# Substitutions in a minibinder against an Actinomadura fibronectin type III protein

The target is a fibronectin type III domain-containing protein from Actinomadura, possibly a single domain of it, and the binder is a helical design of 76 residues.

Target sequence: MAVTTDTGKPESIAKPNVEKPDGTSGTVEVTWTQTWDRDNRNLTYEVILDAETVVHSVEAGSRFWDLRTMTYTDTGLAPGTVHTYSIRAVDPFGNGNWSAQSDPVSG

Starting binder: MRAQIEAYLRRMEGEGVNYADERELLRRILAAGGPITAEDARKIRLFLRLRDGLPPHLDRDRRALAEAILAEYRAQ

Backbone model:
């Protein structure tokens, strides 16, 4: 029988920073800082467009003393549309923590 | 402070919990054998803030241990 620790979800994760790269339309650079999970060093980070659509997913490890910056560049946004991004950090068991929405950014 | 670190590590092992980063940090402080470094104090301050999913008894021991290490750092 396995000891089931009701371990916590990943620790809270700050909203991502969003910027438009110079001279580009329909493109947003999404930047966030890793979080940490006491039981699971490797977490999956889902980049979520408009609180609804996962546009990117990436796995990365962390230490509570060494939380690094991660970046994803989203493309294909309709020019002039306004969007927000959020990040969900998920452990291997499906427990997640969500960031708040980013500041608004135009496509 | 060494005896508190050893007791905390024994408790984790005896309870079968996998807190790899916490064990690594505490074992490094034990192995160093000298004054607590500014870098280790920084990591201990972060260790003090970890609260997610921690059983209450381990949370109490963790806070007491972290505070003892930081008190020793401030005194050296």

All structures and effects on binding here come from computational predictions of the complex, and none is measured.

The site lies in the target's loops, where the aromatic W36, F64 and W65 sit alongside the positively charged R38, R41 and R63. In the starting model, binder helix 2 forms salt bridges to target R41 and R63 through D21 and E24. Binder L25, K43, L46, F47 and L50 lie against the aromatic rings, while binder Y19, E22 and L54 rest on target R38. Each round is compared with the working design, the best one so far.

## Round 1: E39D

In the presence of E39D, predicted binding to the target appears essentially unaffected. Binder E39, in helix 3, has no lasting contact with the target, and aspartate keeps its charge on a shorter side chain. The variant cannot be placed reliably on the target, so there are no new contacts to interpret. The working design stays as it is.

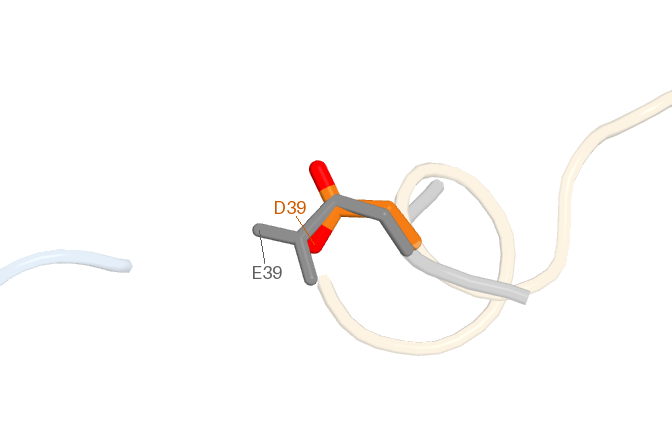
Binder E39D, with the old side chain gray and the new one orange; target residues, blue in close-ups, are too distant to be drawn here. These views use one predicted model apiece and draw its polar contacts as dashes; the discussion ignores those that don't recur across predictions.

## Round 2: Y19M and D21E

Should Y19M and D21E be adopted, the target is expected to be held more weakly. Binder Y19, in the loop before helix 2, leans on target R38. Binder D21 pairs with target R41 and R63, hydrogen bonds to W36 and touches F64 and W65. The variant has no dependable pose. Losing the ring or lengthening the acid in a crowded spot could each be responsible, and both substitutions are dropped.

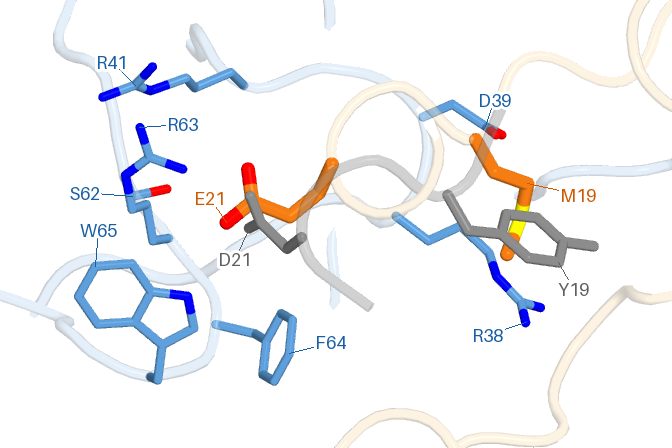
Binder Y19M and D21E, with target R38, D39, R41, R63, F64 and W65 among the residues drawn.

## Round 3: K43V

Taken alone, the K43V variant is predicted to bind the target less tightly than the working design. Binder K43, in helix 3, lies against target W65. Lysine can lay its long carbon chain along a tryptophan and bring a positive charge near the ring. Short, branched valine can do neither, a plausible cause of the loss, although the variant's placement is uncertain. K43 stays.

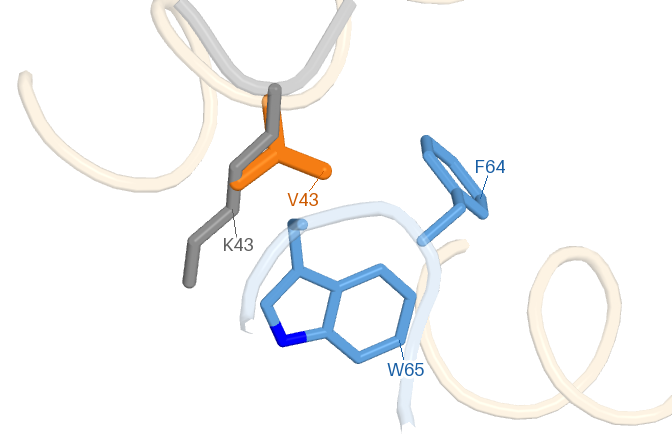
Binder K43V beside target F64 and W65.

## Round 4: E24A

Here's what E24A does to this binder: it lowers predicted affinity. Binder E24 reaches from helix 2 to form salt bridges with target R41 and R63, and also touches W65. The prediction settles on no clear pose for the variant, but alanine lacks both the charge and the reach that these contacts would need. E24 is retained.

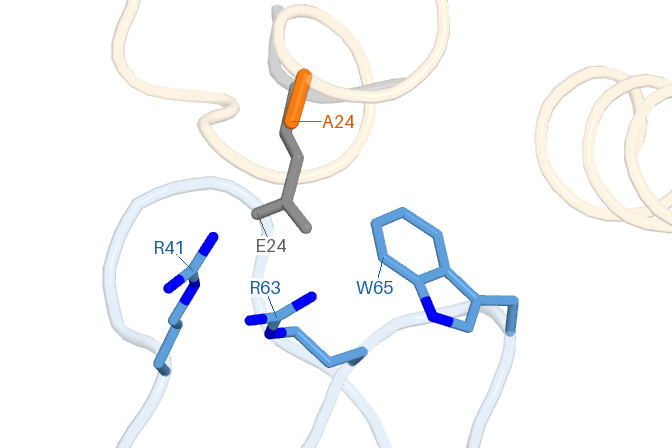
Binder E24A laid onto the earlier design's pose, near target R41, R63 and W65.

## Round 5: N18L and D21L

In the presence of N18L and D21L, modelled binding appears diminished. Binder N18, a loop residue, only grazes target R38 and D39, whereas binder D21 is closely engaged with the arginines and aromatic rings. Two polar side chains become hydrophobic at once, and with no trustworthy pose the loss cannot be assigned to either. The pair is set aside.

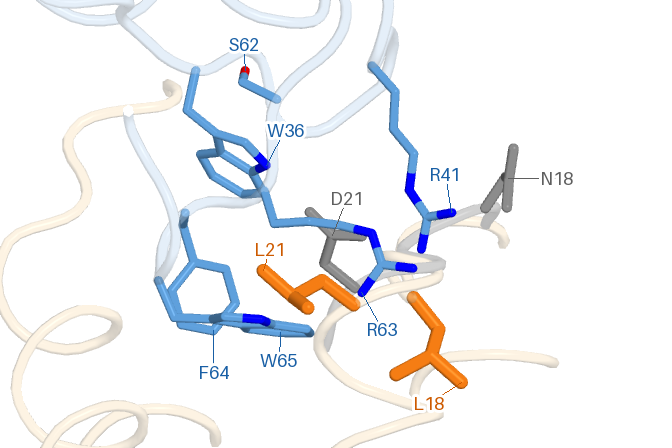
Binder N18L and D21L laid onto the earlier design's pose, with target W36, R41, S62, R63, F64 and W65.

## Round 6: R11K

Should R11K be adopted, the target is expected to be held about equally tightly. Binder position 11 is in helix 1, and neither arginine nor lysine there keeps up a contact with the target. A charge-preserving exchange outside the interface has little obvious means of altering binding. The starting sequence remains the working design.

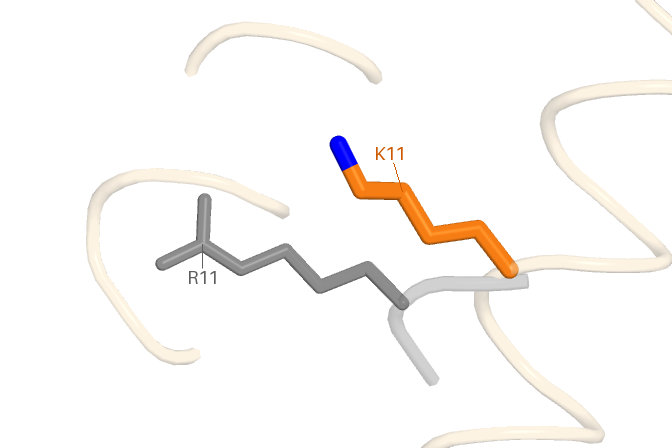
Binder R11K, with no target residue near enough to be drawn.

## Round 7: K43Q

On its own, the K43Q variant is computed to bind less tightly than the working design. Glutamine is longer than valine, but it is neutral and still shorter than the lysine that meets target W65. No reliable pose emerges. The result suggests that a flexible polar side chain is not enough here, and K43 stays.

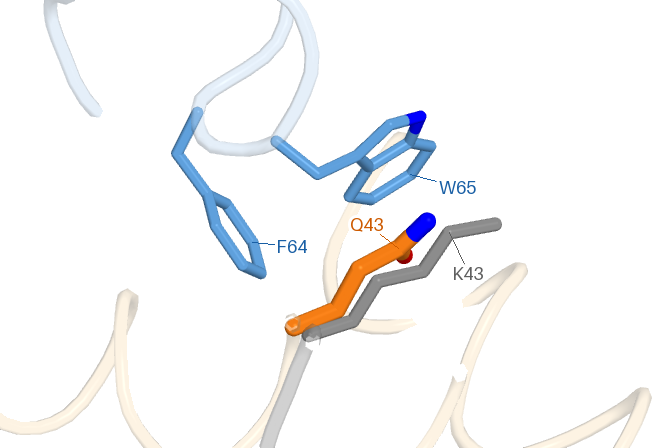
Binder K43Q laid onto the earlier design's pose, next to target F64 and W65.

## Round 8: E39D and L54P

Here's what E39D and L54P together do to this binder: they raise predicted affinity. Binder position 39 stays out of contact. In the loop after helix 3, binder L54 rests on target R38, while its replacement P54 meets target T7. Elsewhere, binder D59 gains a salt bridge to target R38, and binder D21 now packs against target R41.

Proline restricts the backbone and may set the loop in a shape that leaves target R38 open to an acidic partner. Since E39D alone changes little in round 1, L54P is the likelier cause, though the two could cooperate. Both enter the working design.

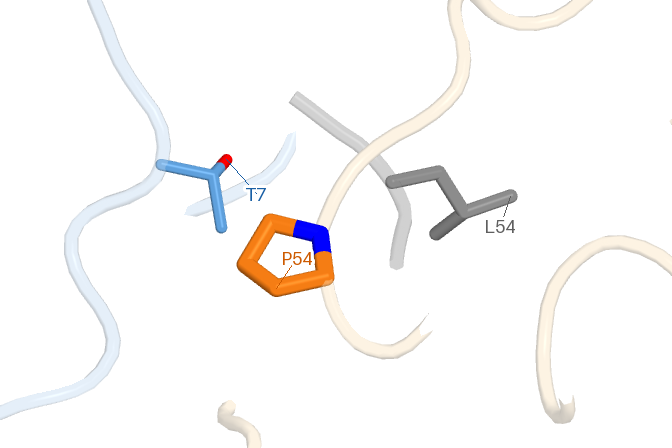
Binder L54P beside target T7, with the old binder laid onto the new pose.

## Round 9: K43L

With K43L present, predicted binding appears diminished. Binder K43 still touches target W65 in the new working design, and leucine might seem a natural partner for that ring. Yet the variant cannot be positioned with confidence, which suggests that hydrophobic bulk does not replace what lysine supplies. The substitution is dropped.

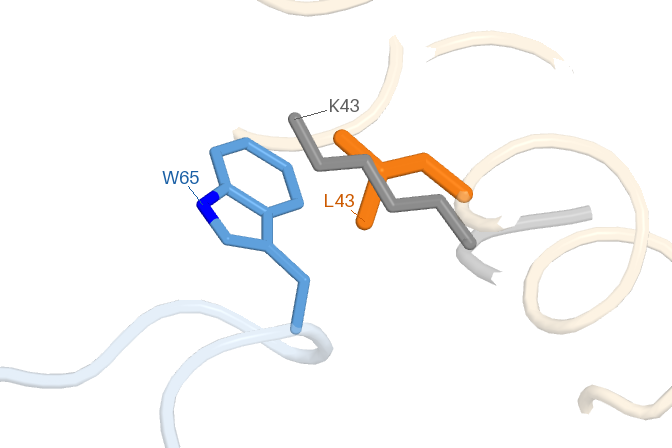
Binder K43L next to target W65.

## Round 10: K43M

Should K43M be adopted, the predicted hold on the target will be weaker. Methionine is long and unbranched, a fair imitation of lysine's shape without its charge. The loss therefore points toward a role for the charge, perhaps a cation–π attraction to target W65, though there is no firm pose to examine. K43 is kept.

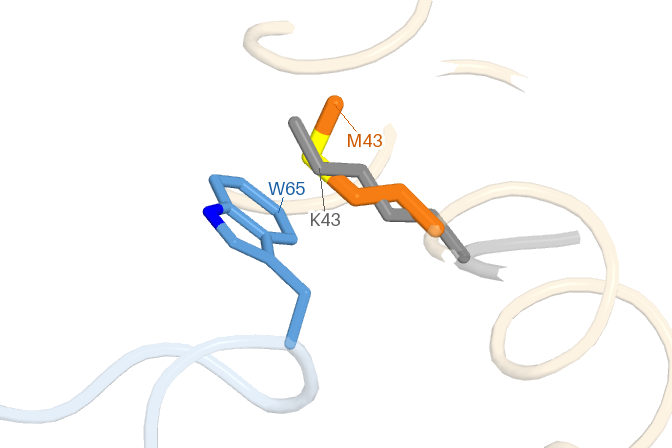
Binder K43M next to target W65.

## Round 11: D21L

Taken alone, the D21L variant is predicted to bind more tightly than the working design. The binder gives up the aspartate's salt bridges to target R41 and R63, its hydrogen bond to the F64 backbone and its contact with W65. Leucine still lies against target R41, R63 and F64, and adds W36, D37 and R38. The backbones of binder A20 and L21 both form hydrogen bonds with the backbone of target R38.

There are costs: binder D59 loses its bridge to target R38, binder R51 leaves target E11, and binder R23 approaches the like-charged target R41. Broader packing and backbone pairing apparently outweigh them, and D21L is carried forward. The contrast with round 5 could reflect N18L there, or the substitutions adopted in round 8.

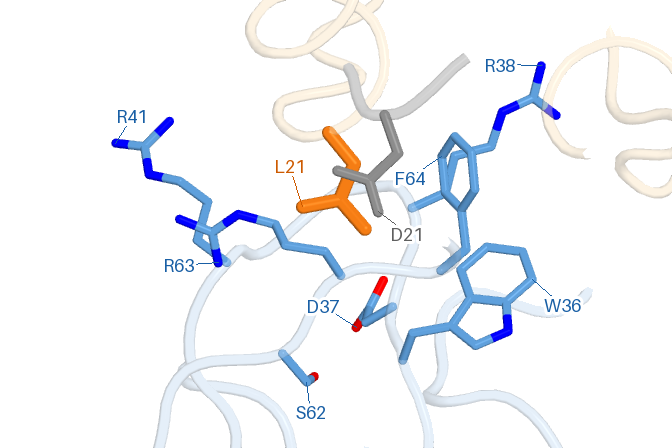
Binder D21L among target W36, D37, R38, R41, S62, R63 and F64.

## Round 12: Y19F

Here's what Y19F does to this binder: it sharply lowers predicted affinity. Binder Y19 now rests on target R38 and D39. Phenylalanine keeps the first contact and trades the second for a hydrogen bond from its backbone. Binder N18 also engages target D39, and binder R23 is no longer close to target R41. These changes do not explain so large a loss. The hydroxyl is the only chemical difference, so it seems to matter, and Y19 stays.

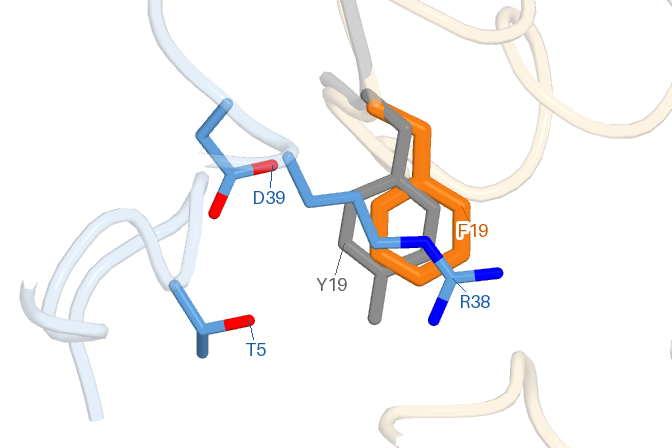
Binder Y19F with target T5, R38 and D39.

## Round 13: K43M

In the presence of K43M, now combined with L21, modelled binding appears greatly diminished. The lysine's partner is still target W65, and the methionine variant again finds no convincing placement. The preference for lysine seems to survive the changes around helix 2, and the working design is unchanged.

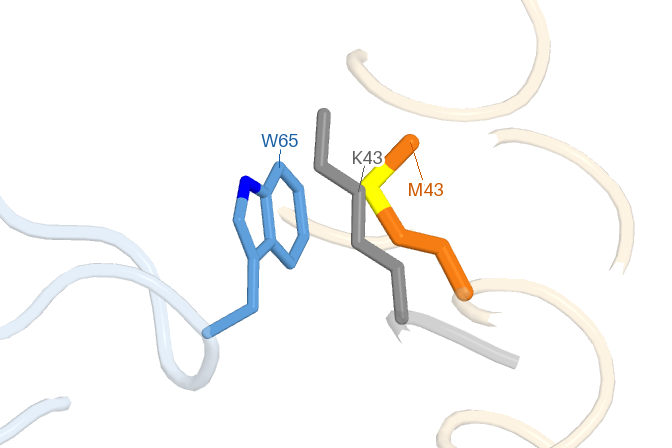
Binder K43M with target W65.

## Round 14: E22D

Should E22D be adopted, the target is expected to be held more tightly. Binder E22, in helix 2, forms a salt bridge with target R38. Aspartate preserves the bridge and also packs against that arginine. Nearby, binder N18 touches target D39 and hydrogen bonds to its backbone, the backbone of binder Y19 bonds to the same residue, and binder R23 no longer sits close to target R41.

The shorter acid may let this segment settle closer to the target loop. Similar neighbouring changes accompany the loss in round 12, so the fit against target R38 is the more persuasive explanation. E22D joins the working design.

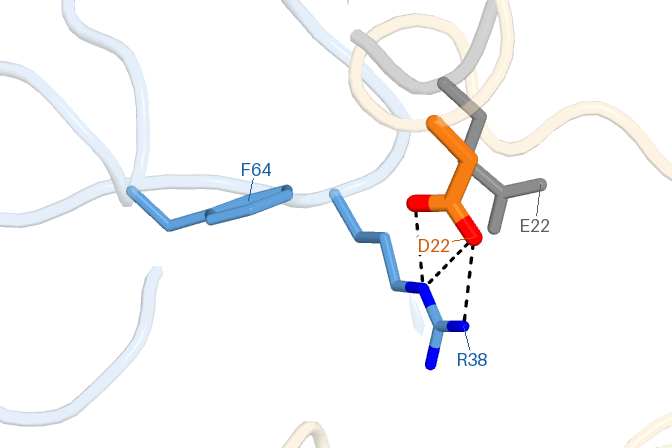
Binder E22D with target R38 and F64.

## Round 15: A20K

By itself, the A20K variant is predicted to bind far less tightly than the working design. Binder A20, in helix 2, touches target D39 while pairing backbone to backbone with target R38. Lysine could in principle pair with that aspartate, but no credible pose results. It may be too large for so close an approach, or be repelled by target R38 and R41. A20 is retained.

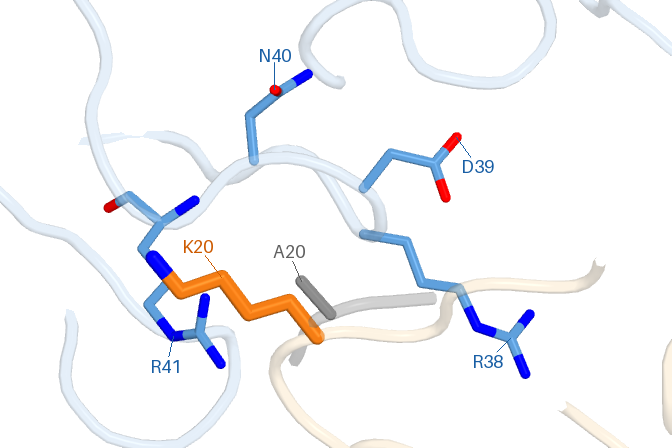
Binder A20K laid onto the earlier design's pose, near target R38, D39, N40 and R41.

## Round 16: L21Y and E24D

Here's what L21Y and E24D do to this binder: they lower computed affinity by a wide margin. Binder L21 is closely surrounded by target side chains, including W36 and F64, and tyrosine may not fit there. At binder position 24, aspartate may fall short of target R41 and R63, which glutamate bridges. The pose is unresolved and neither substitution is tested separately, so either could be responsible. Neither is kept.

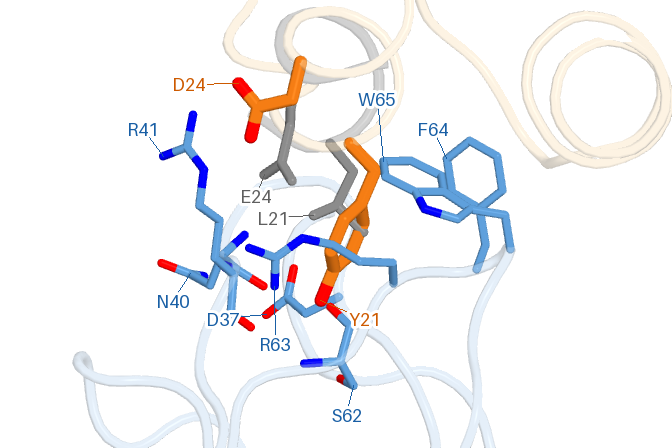
Binder L21Y and E24D laid onto the earlier design's pose, with target residues including D37, R41, R63, F64 and W65.

## The final design

The best design overall is that of round 14, carrying D21L, E22D, E39D and L54P. It is predicted to bind far better than the starting design, and its interface is modelled with confidence.

Final binder: MRAQIEAYLRRMEGEGVNYALDRELLRRILAAGGPITADDARKIRLFLRLRDGPPPHLDRDRRALAEAILAEYRAQ

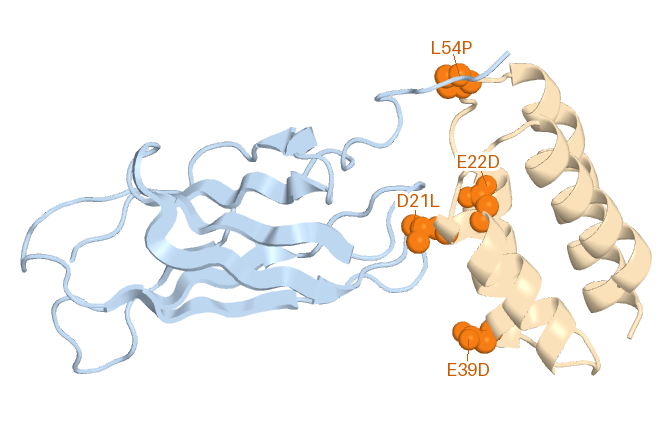
The whole final complex, with the target pale blue, the binder pale orange and the side chains that differ from the start as orange spheres.

## What this target wants from a binder

The predictions favor a close approach of binder residues 18 to 22 to target R38 and D39, secured partly by backbone hydrogen bonds. The preferred binder side chains are tyrosine at 19, a small alanine at 20, leucine at 21 and a short acid at 22. Leucine's advantage is seen with binder N18, D39 and P54 present, and may depend on that setting. Binder E24 supplies the negative charge for target R41 and R63.

Over target W36, F64 and W65, the models keep a hydrophobic surface of binder L25, L46, F47 and L50, although these positions are never varied. They consistently favor lysine at binder position 43 against target W65, and probably proline at binder position 54 near target T7.

The predictions argue against valine, glutamine, leucine or methionine at binder position 43, phenylalanine at 19, lysine at 20 and alanine at 24. They also disfavor Y19M with D21E, N18L with D21L, and L21Y with E24D, each judged only as a pair. Conservative exchanges at binder positions 11 and 39, outside the interface, are expected to offer little on their own.